Scientist: What surface does the binder cover?

Colleague: A mostly helical patch on a TnsA endonuclease C-terminal domain-containing protein from Bacillales, where hydrophobic side chains lie beside charged ones and neighbouring loops. All the structures and outcomes here are computed, not measured.

Scientist: The target sequence is: MTEKQLPRQLAKNIEWVRETLLEGAEGKLDKESLSVVMLRFLLENDELPIREVLKQFDKTEELQKGTGLFLFRYLIAKKELIIDMTKKIDLSSKVSDLLI

The starting design, a 94-residue minibinder, is: SKEEDKEILKFAIEFAEYVINKEPEELDEEKPDIVVSIMKEILDDYNGEYKDIVKEALNAIEKRLKKKPFSAKKFIKRLKLFLNSLKVILKELQ

This is the structural model for those sequences.
């Protein structure tokens, strides 16, 4: 990625995760309790692709498809999951490869 | 009690932060086992809502230490995830 491309990727990633902080976004979900569960899932499965961990989370917690992806974005927005926001967030990457 | 749980979580967080800030060459294969053992001892009296989740997470970190070759980078990344979960739990109590 060139220096001219960094602001663009950063802006895209910020926009993608900040939507989860909007008022009413998944407003009935117990986001804080589920965030603790999600962090454990990421830790326990850190050699798996992120997409697979999120799918497993939704199934195990008996949640609507896409809830794990919302919580993943939420955790990043809240700075509870620390990643390099200047790089593309690739869900096919291993959890361990995304974290810094 | 709730206050005791807060103090336990704060201490565990401080210890995890201490370990995370160590130089990589100061961590060898034997020292991570000691770190996990100390963390388990600190959290032994934690009796909050997330007790089982915290125990499972520490056990997962410990299990990974048996895998070869040892990776200080991966150990620190896992400890950082664990630290962040403790911070979320503490924030929820406050």
């Amino acid at each position: 990625m060139t220096e001219k491309q960094l602001p663009r990727q950063l802006a895209k990633n910020i926009e993608w995760v900040r939507e989860t902080l909007l008022e009413g976004a998944e407003g009935k979900l117990d986001k804080e309790s589920l965030s603790v569960v999600m962090l454990r899932f990421l830790l326990e499965n850190d050699e798996l692709p992120i997409r697979e961990v999120l799918k497993q989370f939704d199934k195990t917690e008996e949640l609507q498809k896409g809830t794990g992806l919302f919580l993943f974005r939420y955790l990043i927005a809240k700075k509870e999951l620390i990643i390099d926001m200047t790089k593309k967030i690739d869900l096919s990457s291993k959890v361990s490869d995304l974290l810094i | 009690s709730k206050e005791e749980d807060k103090e336990i979580l704060k201490f565990a967080i401080e210890f995890a932060e201490y370990v995370i800030n160590k130089e990589p060459e100061e961590l060898d294969e034997e020292k991570p086992d000691i770190v996990v053992s100390i963390m388990k001892e600190i959290l032994d009296d934690y009796n909050g809502e997330y007790k089982d989740i915290v125990k499972e997470a520490l056990n997962a970190i410990e299990k990974r230490l048996k895998k070869k070759p040892f990776s200080a980078k991966k150990f620190i990344k896992r400890l950082k995830l664990f630290l962040n979960s403790l911070k979320v739990i503490l924030k929820e109590l406050q």

In the first round, is the binder substitution Arg78→Tyr a predicted gain, loss or no change?

Colleague: A large predicted loss. On the binder's fourth helix, Arg78 forms salt bridges with the target's loop residues Asp46 and Glu47. With tyrosine, no reliable complex emerges, plausibly because a neutral ring cannot pair with those acids.

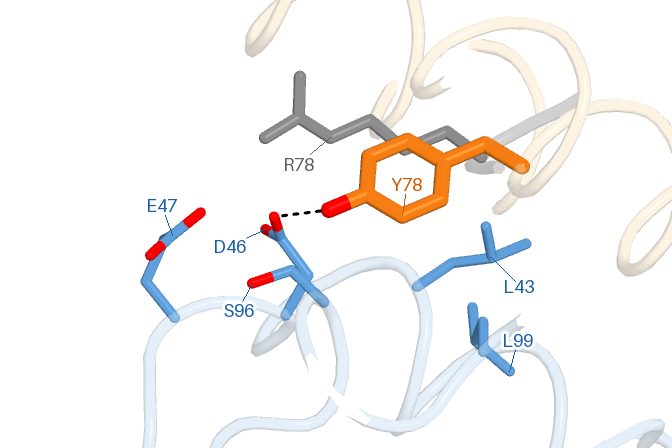
Arg78→Tyr near the target's Leu43, Asp46 and Glu47, with the old side chain gray, the new one orange and target residues blue. Throughout, dashed lines are the polar contacts of just the one model drawn; the description keeps to bonds found in a majority of the models.

Scientist: Is Arg64→Ala likely to strengthen binding?

Colleague: Yes, it is predicted to, and it becomes the current lead. Arg64, on the binder's third helix, hydrogen-bonds to the target's Glu44 backbone and pairs with its Asp46. Alanine makes no lasting contact, while the binder's Lys77 gains packing against the target's Leu99. Those changes don't clearly explain the improvement, but this salt bridge appears dispensable.

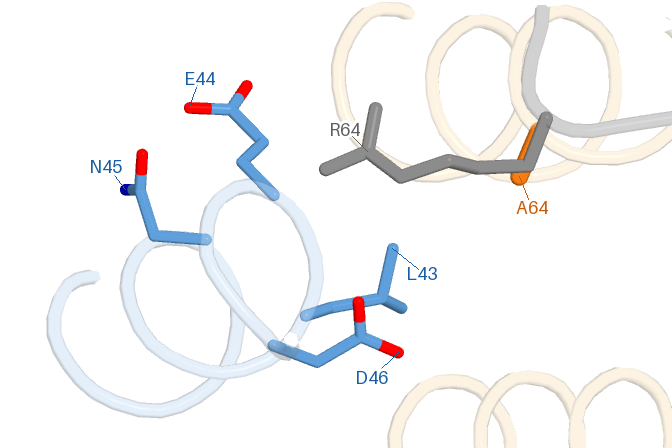
Arg64→Ala beside the target's Leu43, Glu44, Asn45 and Asp46.

Scientist: In your view, is Glu56→Asp a gain or a loss for binding?

Colleague: Seemingly neither; the prediction is a wash, so glutamate stays. The shorter acid on the third helix stops packing against the target's Arg40 but keeps the salt bridge to it, and remains near the like-charged Glu44. Length seems to matter little here.

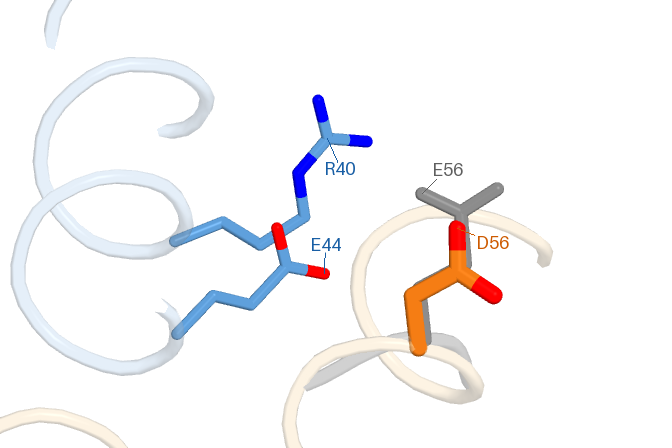
Glu56→Asp with the target's Arg40 and Glu44.

Scientist: Would Arg78→Lys make a stronger or a weaker candidate?

Colleague: Weaker, the prediction suggests. Lysine keeps the salt bridge to the target's Asp46 and adds a hydrogen bond to its Leu43 backbone, but loses Glu47. Charge alone seems insufficient: arginine's broad guanidinium group may span the neighbouring acids better.

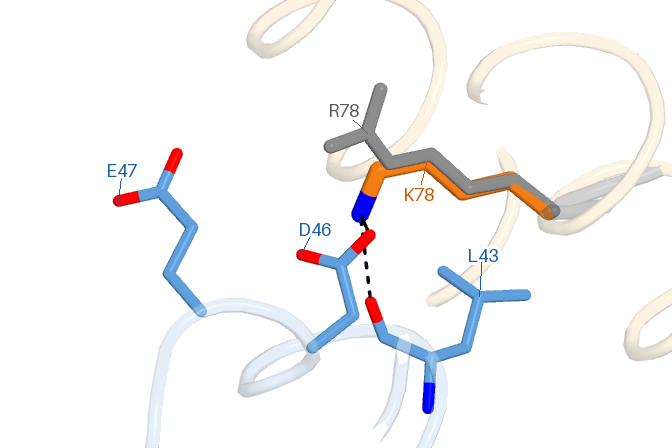
Arg78→Lys with the target's Leu43, Asp46 and Glu47.

Scientist: Gain, loss or no change from Tyr50→Asn + Ala60→Gly + Leu81→Met?

Colleague: A large predicted loss, with no dependable binding pose. In the current lead, the binder's loop residue Tyr50 rests on the target's Ser33 and Val36, Ala60 on its Glu44, and the binder's Leu81 on its Leu42, Leu43 and Leu99. Losing a ring, loosening a helix with glycine or reshaping a hydrophobic contact could each hurt; this round cannot separate them.

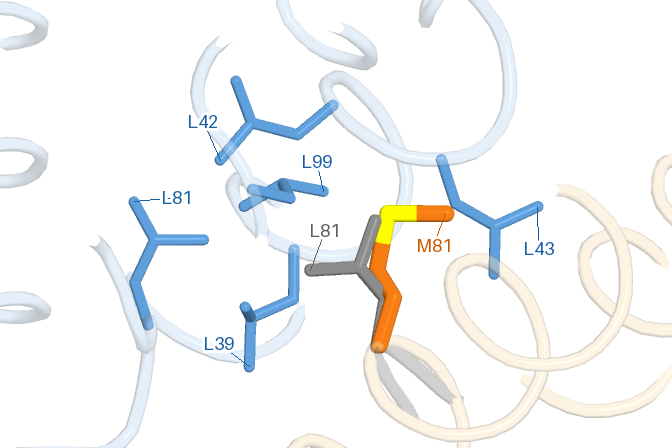
The binder's Leu81→Met, with the variant laid onto the earlier design's pose, near the target's Leu39, Leu42, Leu43 and Leu99.

Scientist: Is Ser85→Asp likely to strengthen binding?

Colleague: No, it is predicted to weaken it greatly. Ser85, on the fourth helix, lies against the target's Leu39, and the variant finds no convincing placement. Pressing a carboxylate against a hydrophobic surface probably costs it water without adequate compensation.

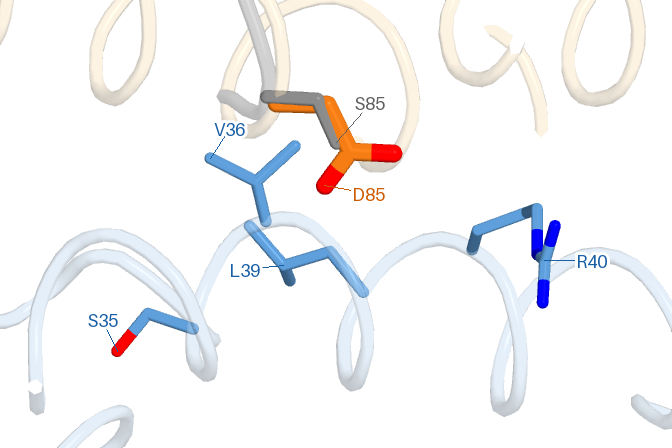
Ser85→Asp, with the variant laid onto the earlier design's pose, near the target's Ser35, Val36, Leu39 and Arg40.

Scientist: With Ala64 now in place, is Arg78→Tyr a gain or a loss?

Colleague: Seemingly a large loss again. The prediction offers no trustworthy complex once the salt bridges to the target's Asp46 and Glu47 are removed. Tyrosine appears unsuitable whichever residue occupies the binder's position 64.

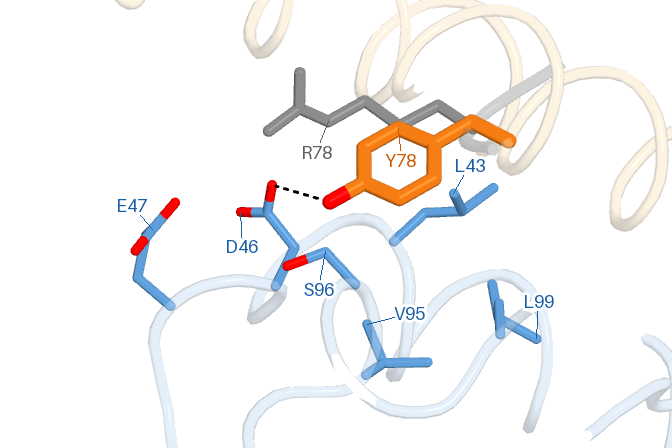
Arg78→Tyr among the target's Leu43, Asp46, Glu47, Val95, Ser96 and Leu99.

Scientist: Would Ile89→Leu make a stronger or a weaker candidate?

Colleague: Much weaker, by the prediction. Either side chain, on the fourth helix, touches the target's Val36. With leucine, however, the binder's Tyr50 loses Val36 and its Ser85 loses the target's Leu39. Moving the branch point may unsettle nearby packing, even though hydrophobicity hardly changes.

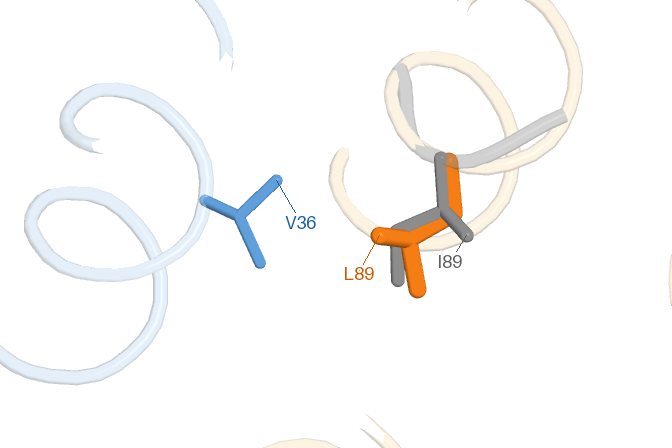
Ile89→Leu against the target's Val36.

Scientist: Gain, loss or no change from Asn84→Ser?

Colleague: A predicted gain, which joins Ala64 in the current lead. Asn84, on the fourth helix, packs against the target's Glu80 and hydrogen-bonds to its backbone. Serine preserves that and also meets the target's Leu39. The smaller polar side chain may let the helix settle more snugly.

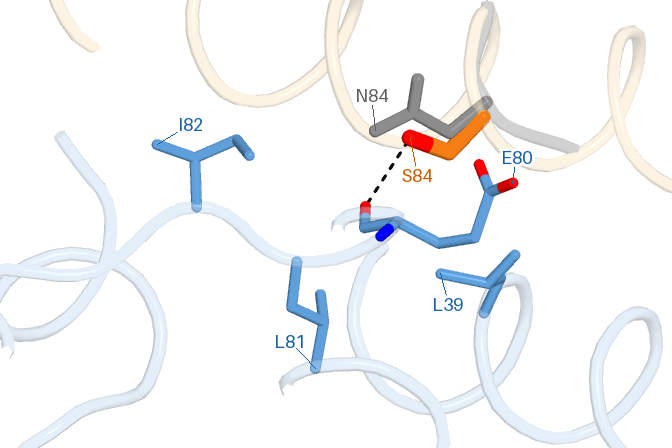
Asn84→Ser near the target's Leu39, Glu80, Leu81 and Ile82.

Scientist: Is Tyr50→His + Ala57→Thr + Ser85→Gln likely to strengthen binding?

Colleague: Yes, that is the prediction, and all three enter the current lead. Histidine keeps tyrosine's contacts with the target's Ser33 and Val36. On the third helix, Ala57 only grazes the target's Arg40 and Leu43, whereas threonine packs against Leu43. Ser85 by now just brushes the target's Val36 and Leu39; glutamine lies against both and hydrogen-bonds to the Val36 backbone.

The binder's Arg78 also reaches the target's Leu43, and its Glu56 is no longer close to the target's Glu44. Better filling of gaps may be responsible, but no single substitution can take the credit.

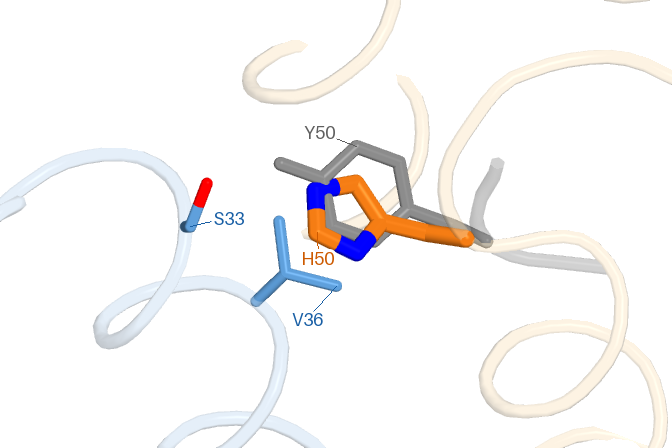
Tyr50→His beside the target's Ser33 and Val36.

Scientist: Do you expect Arg78→Thr to be a gain or a loss?

Colleague: A loss, according to the prediction. Threonine still touches the target's Leu43 but gives up the salt bridges to Asp46 and Glu47. The binder's Ala60 picks up the target's Glu44, while its Leu81 loses the target's Leu42. Both reach and positive charge seem to matter at position 78.

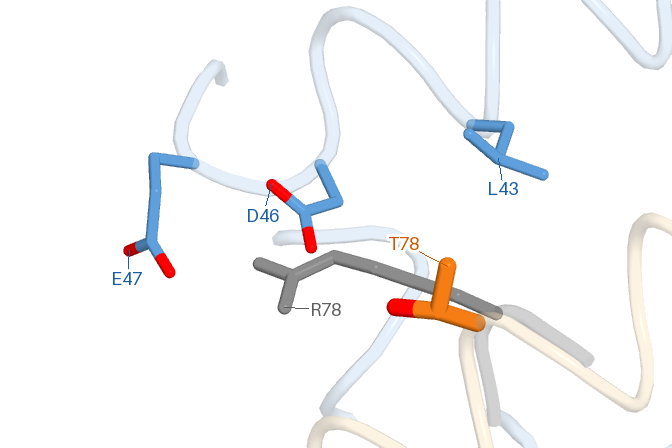
Arg78→Thr with the target's Leu43, Asp46 and Glu47.

Scientist: Would Gln85→Tyr make a stronger or a weaker candidate?

Colleague: Far weaker, it seems, with no credible complex predicted. Glutamine fits along the target's Val36 and Leu39 while bonding to the backbone. A rigid ring may be too bulky there. Together with the aspartate result, this suggests a site for a slender, uncharged side chain.

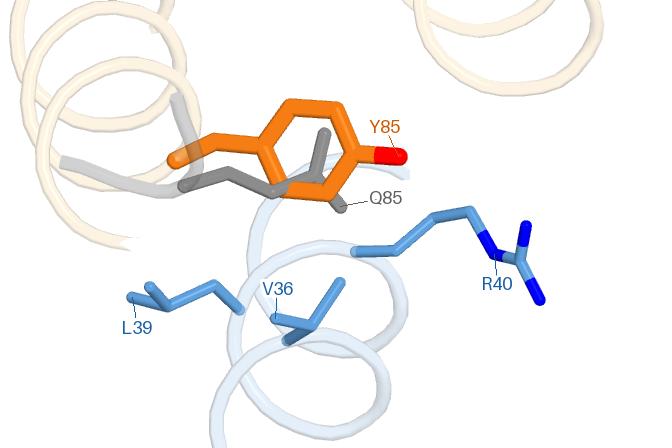
Gln85→Tyr near the target's Val36, Leu39 and Arg40.

Scientist: Gain, loss or no change from Glu56→Met + Leu81→Arg + Glu92→Thr?

Colleague: A large predicted loss, leaving the pose uncertain. In the current lead, Glu56 pairs with the target's Arg40. Glu92, on the fourth helix, rests on the target's Glu32 and hydrogen-bonds to its Ser33 backbone, close to its Asp30. The binder's Leu81 sits among the target's leucines, where a charge would probably be costly, though the blame cannot be assigned from this combination.

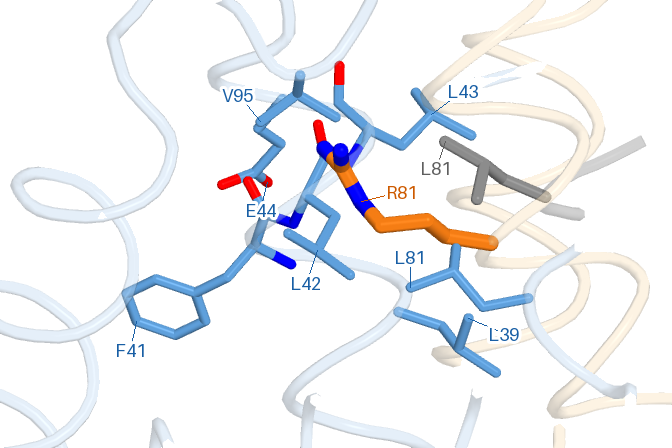
The binder's Leu81→Arg, with the variant laid onto the earlier design's pose, near the target's Leu39, Leu42, Leu43 and Val95.

Scientist: Is Leu81→Met alone likely to strengthen binding?

Colleague: No, it is predicted to weaken it sharply. Methionine keeps the target's Leu43 and Leu99 but trades its Leu42 for its Ile82. The binder's Lys80 also loses a hydrogen bond to the target's Ile100 backbone, and its Ser84 leaves the target's Leu39. Leucine's branched shape seems important, and this substitution could be enough to explain the earlier loss with Tyr50→Asn + Ala60→Gly + Leu81→Met.

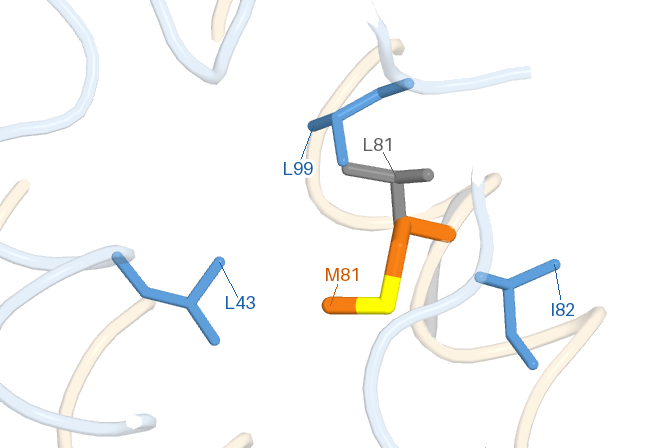
The binder's Leu81→Met, with the old binder laid onto the new pose, beside the target's Leu43, Ile82 and Leu99.

Scientist: Would you call Thr57→Glu a gain or a loss?

Colleague: A large loss in the prediction. Glutamate abandons the target's Leu43 for a salt bridge with its Arg40, landing near its like-charged Glu44. The binder's His50, Lys77 and Leu81 gain contacts, but its Arg78 loses packing on the target's Leu43 and Asp46 and the salt bridge to Glu47. The new charge pair apparently cannot repay that disruption.

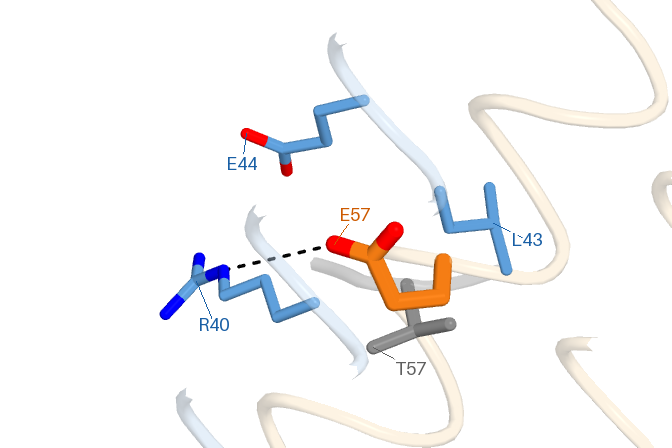
Thr57→Glu with the target's Arg40, Leu43 and Glu44.

Scientist: Would Lys87→His make a stronger or a weaker candidate?

Colleague: Neither; it is predicted to be about equivalent, and lysine stays. Both side chains, on the fourth helix, scarcely meet the target's Glu80, so there is probably little to gain or lose.

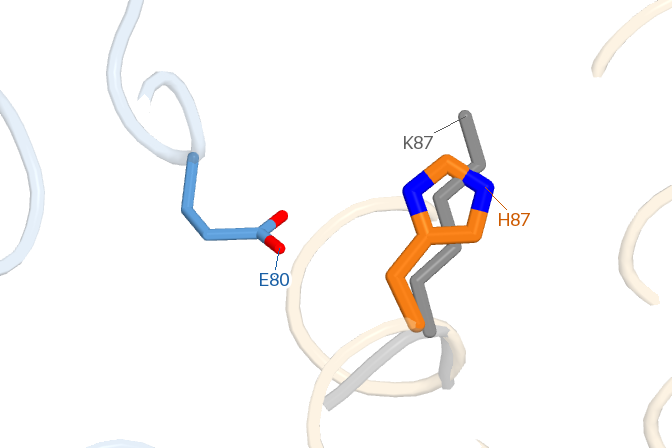
Lys87→His near the target's Glu80.

Scientist: Gain, loss or no change from Glu56→Gln?

Colleague: Essentially no predicted change, so glutamate remains. Glutamine replaces the salt bridge to the target's Arg40 with a hydrogen bond and packing. As aspartate also serves, a polar partner seems sufficient, charged or not.

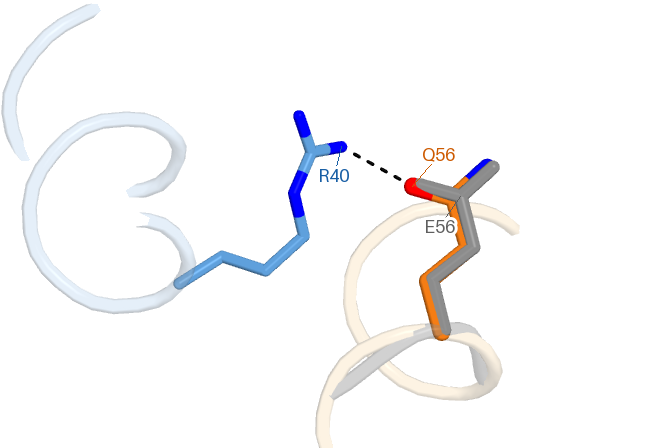
Glu56→Gln beside the target's Arg40.

Scientist: Which design comes out best overall?

Colleague: The one carrying Tyr50→His + Ala57→Thr + Arg64→Ala + Asn84→Ser + Ser85→Gln. It is predicted to bind far better than the start, with a confidently modelled interface.

Its sequence is: SKEEDKEILKFAIEFAEYVINKEPEELDEEKPDIVVSIMKEILDDYNGEHKDIVKETLNAIEKALKKKPFSAKKFIKRLKLFLSQLKVILKELQ

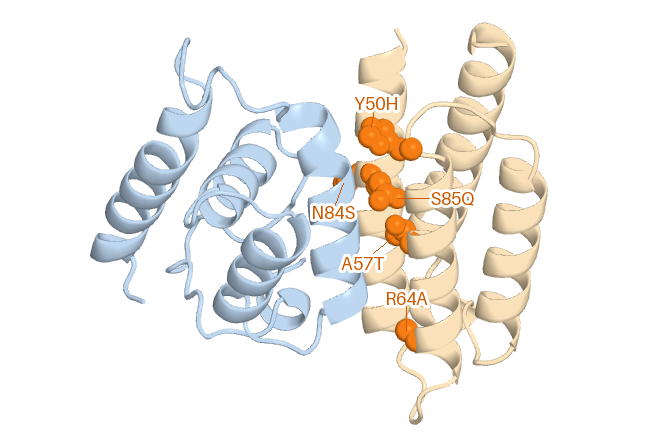
The whole final complex, with the target pale blue, the binder pale orange and side chains that differ from the start as orange spheres.

Scientist: What does this target want from a binder?

Colleague: The predictions favor closely fitted hydrophobic packing bordered by well-placed charge. The binder's Leu81 belongs against the target's Leu42, Leu43 and Leu99, its Ile89 against the target's Val36, and its Arg78 across the target's Asp46 and Glu47. Even conservative replacements at these positions fare worse.

Around them, the predictions favor a small polar Ser84 by the target's Leu39 and Glu80, and alanine over arginine at the binder's position 64. The binder's His50, Thr57 and Gln85 are favored as a set, covering the target's Ser33, Val36, Leu39 and Leu43 with modestly sized side chains. Binder position 56 accepts several polar partners for the target's Arg40, and 87 accepts lysine or histidine.

They argue against acids at binder positions 57 and 85, bulky rings at 78 and 85, and adding a salt bridge at the expense of the packing around the target's Leu43.